# Minibinder design against a MazG domain

The target is the putative catalytic core domain-containing protein of the NTP pyrophosphohydrolase MazG from Amorphus.

Target sequence: MSVRPPKALAPKSQTTPVEEAINQEIRGEMAGTHGRLLRKLERGLAALAAFDADPARDDPAKRDALVAEAGEALWHIVVQRELMGLRRTKAFLDEYQVPGEVRLRMGMRTGRSGQPSGTRD

Starting minibinder: NHLSPEERRAMERVREHLEEILREEEPRIGTPHGFVFVNLARVLLKVVRRSEVGKKHLKKVLEQWRENAPERLRGPIEEFARRVEKVLDSQ

Predicted structure:
Amino acid sequence: MSVRPPKALAPKSQTTPVEEAINQEIRGEMAGTHGRLLRKLERGLAALAAFDADPARDDPAKRDALVAEAGEALWHIVVQRELMGLRRTKAFLDEYQVPGEVRLRMGMRTGRSGQPSGTRD
Amino acid sequence: NHLSPEERRAMERVREHLEEILREEEPRIGTPHGFVFVNLARVLLKVVRRSEVGKKHLKKVLEQWRENAPERLRGPIEEFARRVEKVLDSQ
């Protein structure tokens, strides 16, 4: 058993400042990835909306591809948020007004607990 | 700070392994496994390239990721951590 000095006088581990810098770098990189994925989602949703805004457009295969691309973008950002410990997935989807069709495509794609309403809840 | 020559070589092997992971898994980014591997490899690459991270710190990061892993991502995260630690502890 060693006697510990008062906390104000305790020598700091040589790895403590380095460890915090590493953690900050990790948090920064994850936040950057989140931003990139959010922009990917916004672009996918905009592309689908632009397709639907053209009344002359009659191309079901292209529309399905746009829904799938938006669903993949949504899937990626939901997983990224889980990796970062962010919660309230439904509130996030509502904030970005993600269409129900895109939300369903995300769930059908993976079958995983990334479903907007969460697993069994 | 000052990594020993052995530790510096281990970090170089890790860097190379992370780059290999990116090449292998980028085509599979649409799967849970591929997304986790690519994302975590990118994060660690930035850290390894920008800081004097050593074995002890990297292992602590990997342990933290395993401890905080969401249930449905636990498998891929544990596998990723295992692969990186194997390289860290290799010759």

All structures and effects on binding described here come from computation, not experiment.

## Trial 1: K60A

The binder mutation K60A appears inconsequential for predicted binding, so the starting design remains the baseline. K60, in the binder's third helix, lies against target E19 and forms a salt bridge with it. Alanine keeps no lasting contact, while binder I77 picks up target L83. Either the salt bridge is worth little, as is common near solvent, or the new packing offsets its loss.

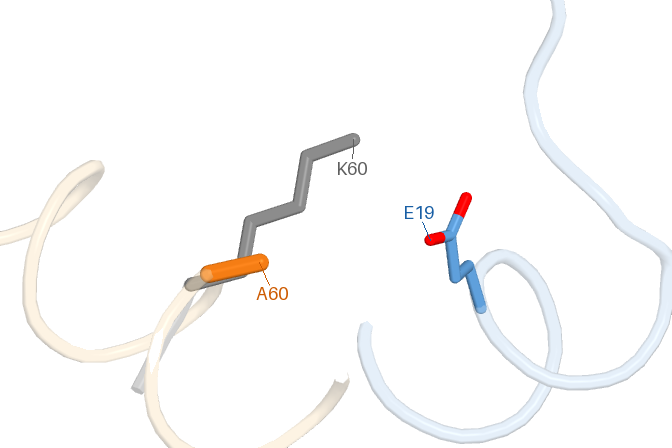
K60A beside target E19, with the old side chain in gray, the new one in orange and the target in blue. Dashes in these pictures mark polar contacts in a single prediction; a bond that most other predictions lack is treated as absent in the text.

## Trial 2: Q64L + L73Y

The Q64L + L73Y variant's predicted affinity decreases, and it is set aside. In helix 3, Q64 only grazes target N23, whereas leucine rests on target P11. In helix 4, L73 sits on target V79 and L83. Tyrosine keeps V79 and adds packing and a hydrogen bond to target E82, but gives up L83. That may be a poor trade, although either mutation could be responsible.

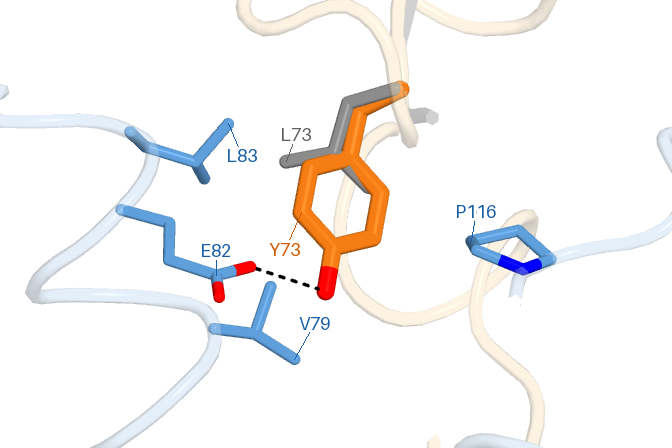
L73Y with target V79, E82, L83 and P116, the old binder superimposed on the new pose.

## Trial 3: R42L + K46L

For R42L + K46L, we'd expect binding far weaker than the baseline's, so neither is kept. Both sit in helix 2, where R42 is near the like-charged target R36, and K46 packs and pairs with target E29. The variant cannot be placed reliably on the target. Two leucines plausibly suit this charged patch poorly, but their effects cannot be separated.

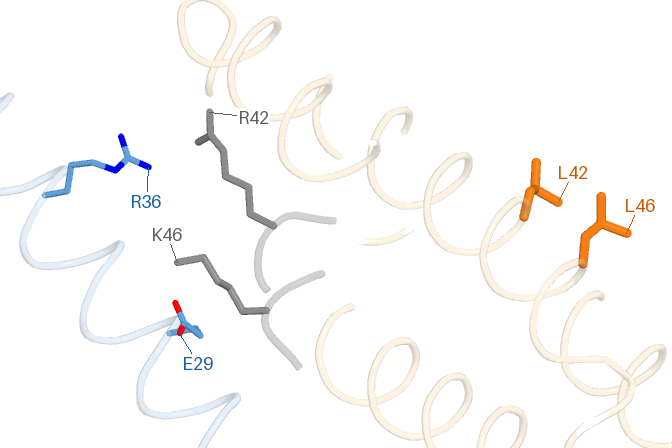
R42L + K46L near target E29 and R36, with the variant overlaid on the earlier design's pose.

## Trial 4: F35E + V47W

F35E + V47W appears severely detrimental to predicted binding and is dropped. F35, in helix 2, nestles among target L37, W75, H76, V79 and Q80. Farther along that helix, V47 meets target E25 and I26. No dependable complex emerges for the variant. Glutamate would bring charge into a largely nonpolar site, and tryptophan may be too bulky for valine's place. Either could be enough.

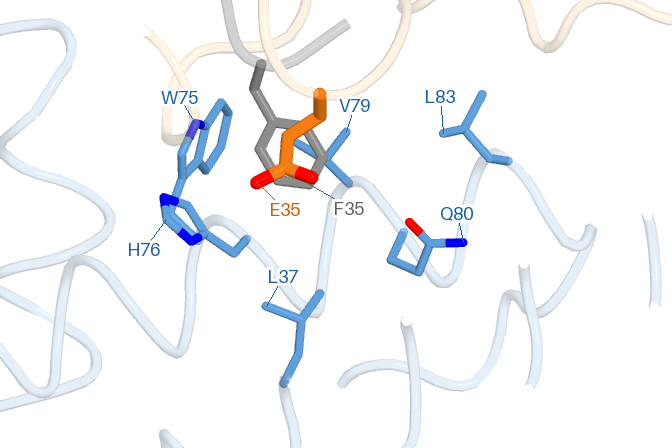
F35E among target L37, W75, H76, V79, Q80 and L83.

## Trial 5: F35L + V61F

The F35L + V61F variant's computed affinity falls, leaving the baseline unchanged. Leucine at binder position 35 still reaches target H76 and V79, but not L37, W75 or Q80. In helix 3, V61 touches target I26, and phenylalanine extends this to I22 and N23. A reasonable inference is that the smaller leucine underfills its site, though V61F may also contribute.

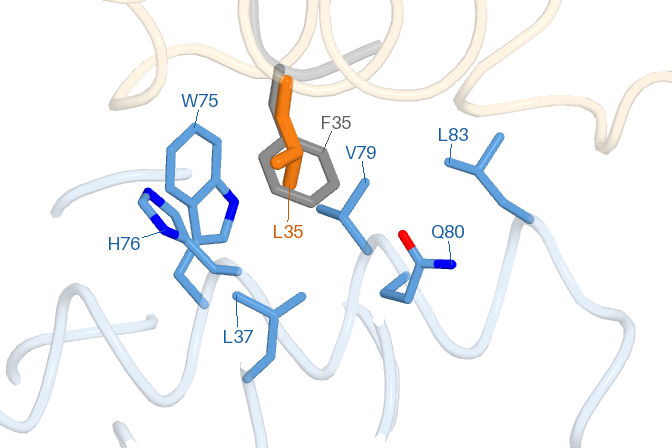
F35L with target L37, W75, H76, V79, Q80 and L83.

## Trial 6: N1G

With N1G, we'd expect binding on par with the baseline's, and the mutation is not adopted. The binder's first residue merely brushes target V18, and glycine makes no persistent contact. Chain ends are often mobile, so there is probably little to lose here.

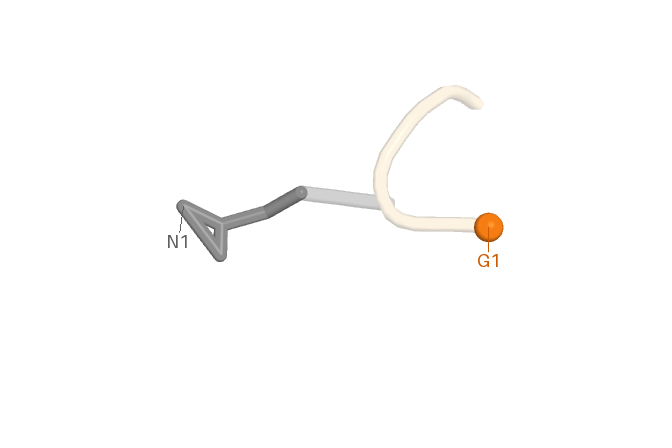
N1G with the old binder superimposed on the new pose and no target residue near enough to draw.

## Trial 7: V47E + S51E

V47E + S51E appears highly detrimental to modelled binding and is discarded. Binder V47 rests on target E25 and I26, while S51, in the following loop, skims target I22. The variant's position on the target is uncertain. The mutations put negative charge beside two isoleucines and a glutamate, which could cost both desolvation and repulsion. Neither is tested alone.

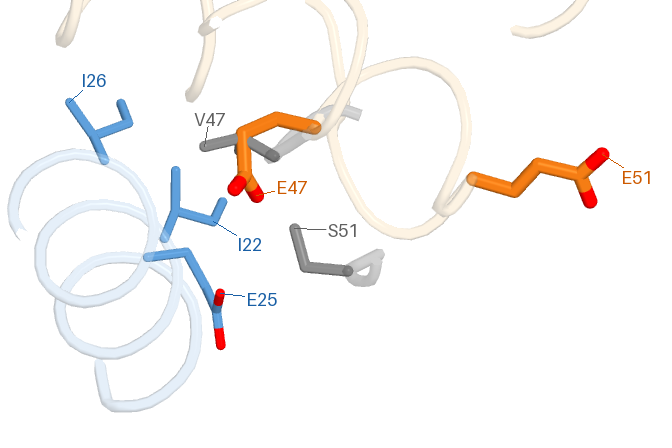
V47E + S51E near target I22, E25 and I26.

## Trial 8: R42W

The R42W variant's predicted affinity is maintained, and the baseline stays. Tryptophan removes the positive charge near target R36 but makes only glancing contact with target T33. Binder K46 also loses its salt bridge to target E29, so small effects may cancel. Arginine thus seems dispensable here, which casts suspicion on K46L in trial 3, although leucine and tryptophan need not behave alike at position 42.

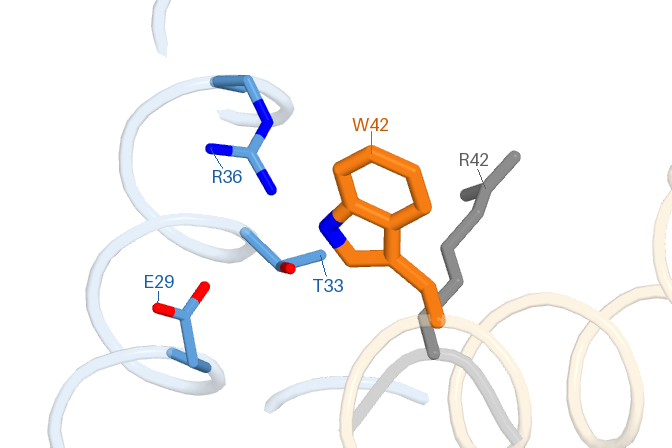
R42W with target E29, T33 and R36.

## Trial 9: R72L

For R72L, we'd expect weaker binding than the baseline's, so arginine is retained. R72, in helix 4, forms a salt bridge with target E82, whereas leucine finds no stable partner. Binder I77 gains target L83, just as it does with K60A, yet the prediction worsens this time. The E82 salt bridge therefore seems to matter more than the one to target E19.

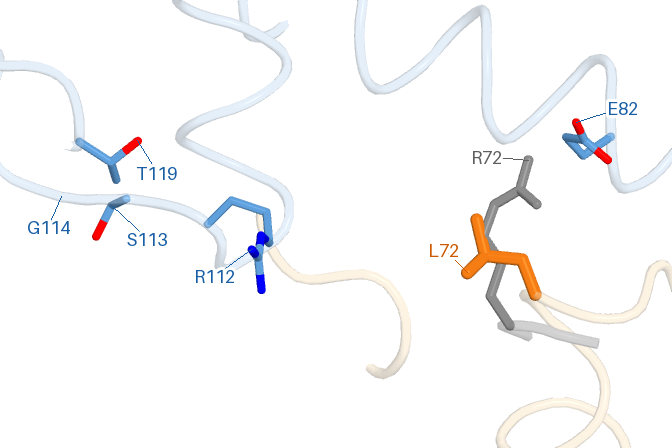
R72L with target E82, R112, S113, G114 and T119.

## Trial 10: I29P

I29P appears greatly beneficial to predicted binding and becomes the baseline. Position 29 lies in the loop before helix 2, and its backbone hydrogen bonds to target H76 with either residue. Elsewhere, binder K46 gains packing with target E25, and binder E52 with target V18.

The local contacts do not explain so large a change. Proline restricts backbone rotation, so it may hold the loop in a shape suited to binding and help seat the rest of the binder.

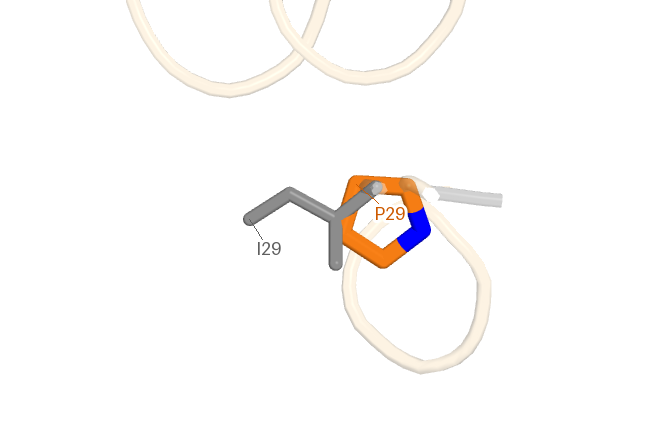
I29P with the old binder superimposed on the new pose and no target residue within drawing range.

## Trial 11: V53L + E67A

The V53L + E67A variant's modelled affinity decreases, and the I29P baseline stands. Loop position 53 touches target I22 as either valine or leucine, while position 67, in helix 3, has no regular partner in either form.

Other contacts rearrange. Binder V47, H57 and W65 gain target E25, E19 and M30, respectively, while binder K46, V47 and E52 lose target E25, I22 and V18. The longer leucine may nudge its neighbors, but an indirect effect of E67A cannot be excluded.

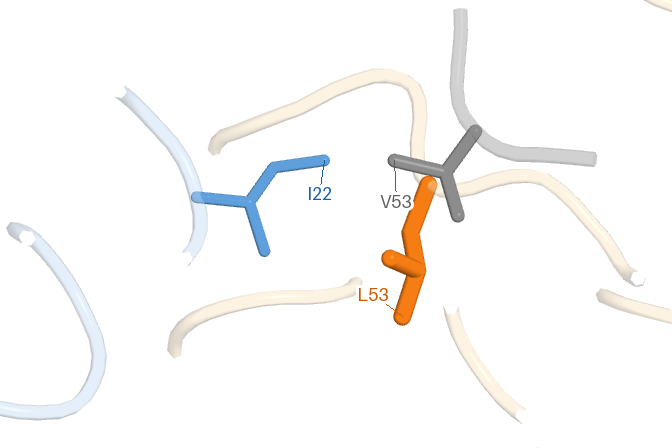
V53L beside target I22.

## Trial 12: E52D

With E52D, we'd expect binding similar to the baseline's, so it is not carried forward. Both acidic residues lie against target V18 from the loop between helices 2 and 3. Shortening the side chain preserves the charge and the contact, which plausibly explains the indifference.

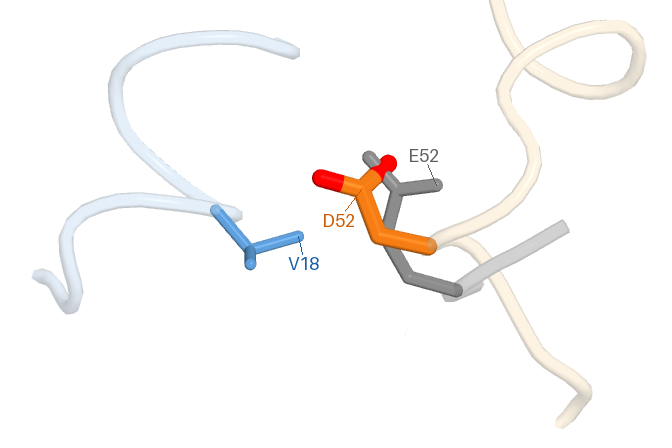
E52D beside target V18.

## Trial 13: F35R + L73E

F35R + L73E appears very damaging to predicted binding and is rejected. In the baseline, binder F35 fills the site around target W75 and V79, and binder L73 covers target V79, E82 and L83. The variant has no trustworthy bound arrangement. Both mutations replace hydrophobic packing with charge, and the glutamate could also repel target E82. The loss cannot be assigned to either one.

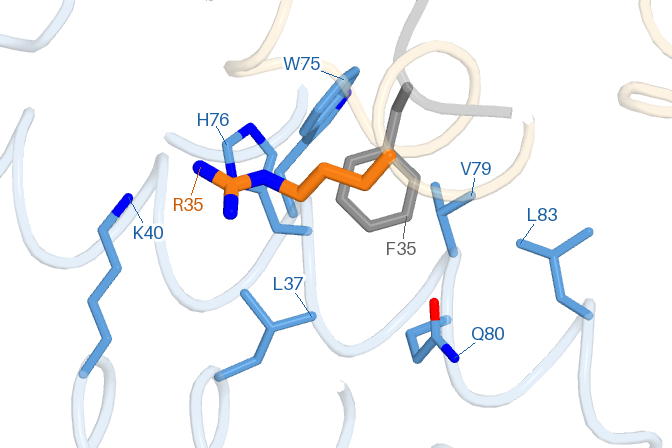
F35R among target L37, K40, W75, H76, V79, Q80 and L83, with the variant overlaid on the earlier design's pose.

## Trial 14: V61K + N68D

The V61K + N68D variant's computed affinity holds steady, and the baseline is kept. In helix 3, lysine preserves V61's packing on target I26 and adds a hydrogen bond to target N23. Aspartate loses N68's faint contact with target K7, and binder R28 gains a salt bridge to target E72. Lysine's hydrocarbon stem can probably stand in for valine, but the added polar contacts bring no net benefit.

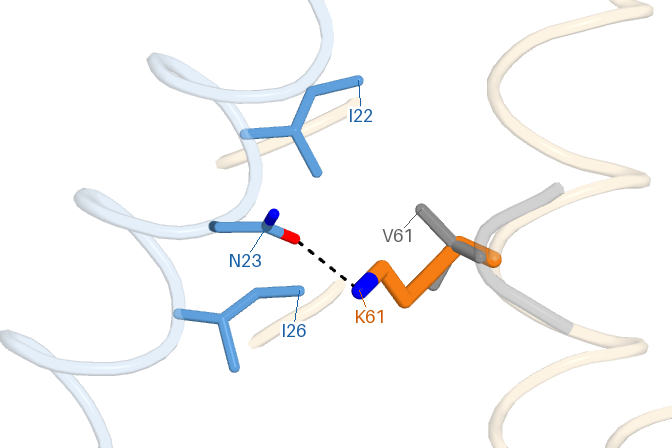
V61K with target I22, N23 and I26.

## Trial 15: L73K

For L73K, we'd expect binding much weaker than the baseline's, so leucine stays. Lysine keeps target V79 and forms a salt bridge with target E82, but abandons target L83. Binder F35 also loses target L37 and Q80, and binder K46 loses target E25.

This single mutation isolates position 73. As with tyrosine in trial 2, a polar bond to target E82 seems a poor substitute for covering L83. Leucine may also help keep binder F35 seated.

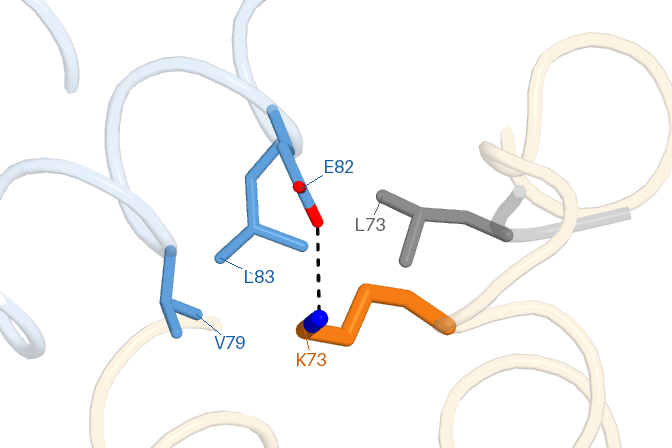
L73K with target V79, E82 and L83.

## Trial 16: P32V + E52M

P32V + E52M appears beneficial to predicted binding, and both join I29P in the baseline. Early in helix 2, P32 rests on target W75, whereas valine only lightly touches target W75, V79 and T110. Methionine keeps E52's contact with target V18, and binder R28 forms a salt bridge with target E72.

Methionine is a more natural partner for valine than a charged residue is, but neither mutation can take the credit alone. The R28 salt bridge is an uncertain explanation, since it also arises in trial 14 without a gain.

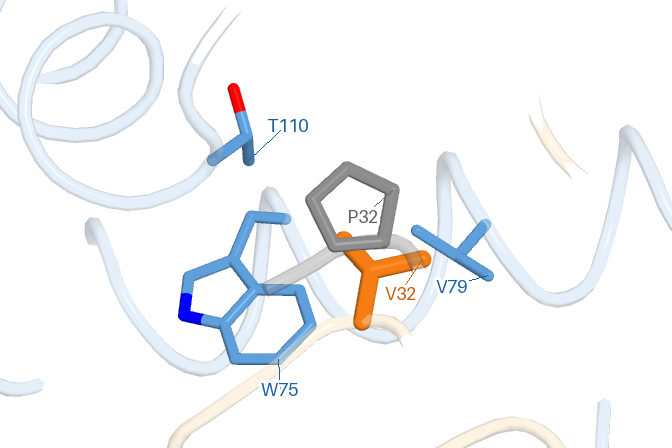
P32V with target W75, V79 and T110.

## Trial 17: L40H + P76K

The L40H + P76K variant's predicted affinity declines, and it is not kept. In helix 2, L40 grazes target M30 and L83, while histidine presses against L83. In helix 4, P76 has no consistent partner, and lysine just reaches target D121.

The binder shifts on the target. Its V32 gains target W75 and its K46 pairs with target E29, but its V43 loses target M30. A polar histidine may disturb this hydrophobic region, or removing proline may alter helix 4.

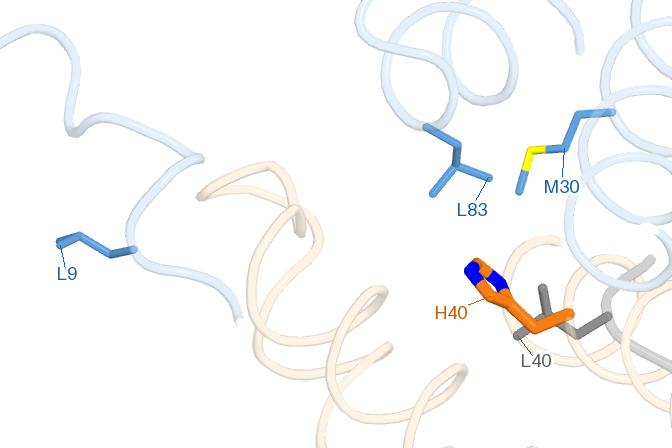
L40H with target L9, M30 and L83.

## Trial 18: N68R

With N68R, we'd expect binding comparable to the baseline's, and asparagine remains. Neither residue engages the target consistently from this helix 3 position. Binder V32 gains packing on target W75, and binder K46 a salt bridge with target E29, without a net effect. Together with trial 14, this suggests that position 68 tolerates either charge.

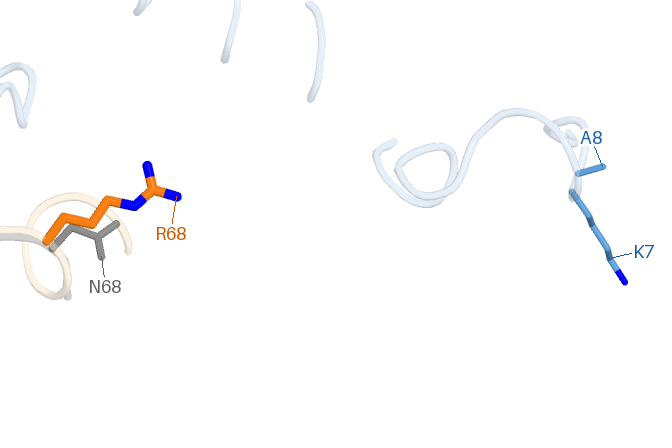
N68R near target K7 and A8.

## The final design

The best design overall, from trial 16, carries I29P + P32V + E52M. Its interface is modelled with confidence, and its predicted binding is far stronger than the starting design's.

Final sequence: NHLSPEERRAMERVREHLEEILREEEPRPGTVHGFVFVNLARVLLKVVRRSMVGKKHLKKVLEQWRENAPERLRGPIEEFARRVEKVLDSQ

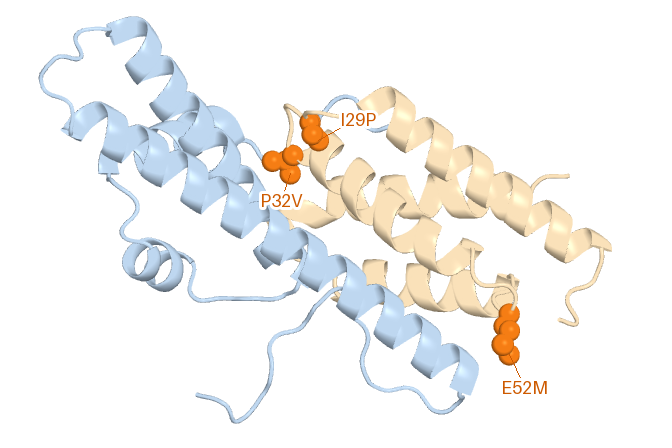
The final complex, with the target in pale blue, the binder in pale orange and the side chains that differ from the start as orange spheres.

## What this target wants from a binder

The predictions favor hydrophobic coverage of two target regions. Around target L37, W75, V79 and L83, they favor leucine at binder position 73 and phenylalanine at 35, although F35 is only ever changed alongside another residue. Along target V18, I22, I26 and M30, the binder presents V43, V47, M52, V53, H57, V61 and W65. Compact nonpolar residues look safest at 47 and 53, again judging from paired mutations.

The clearest gain comes from proline at binder position 29, whose backbone bonds to target H76. Valine at 32 and methionine at 52 are favored as a pair.

Among charged residues, binder R72 opposite target E82 has the best support. Binder K46 and R50 complement target E25 and E29, though their individual value is unresolved. Binder positions 1, 42, 60 and 68 tolerate the substitutions made there singly.

The predictions argue against charge at binder positions 35, 47 and 73, and against trading hydrophobic packing for an extra salt bridge or hydrogen bond.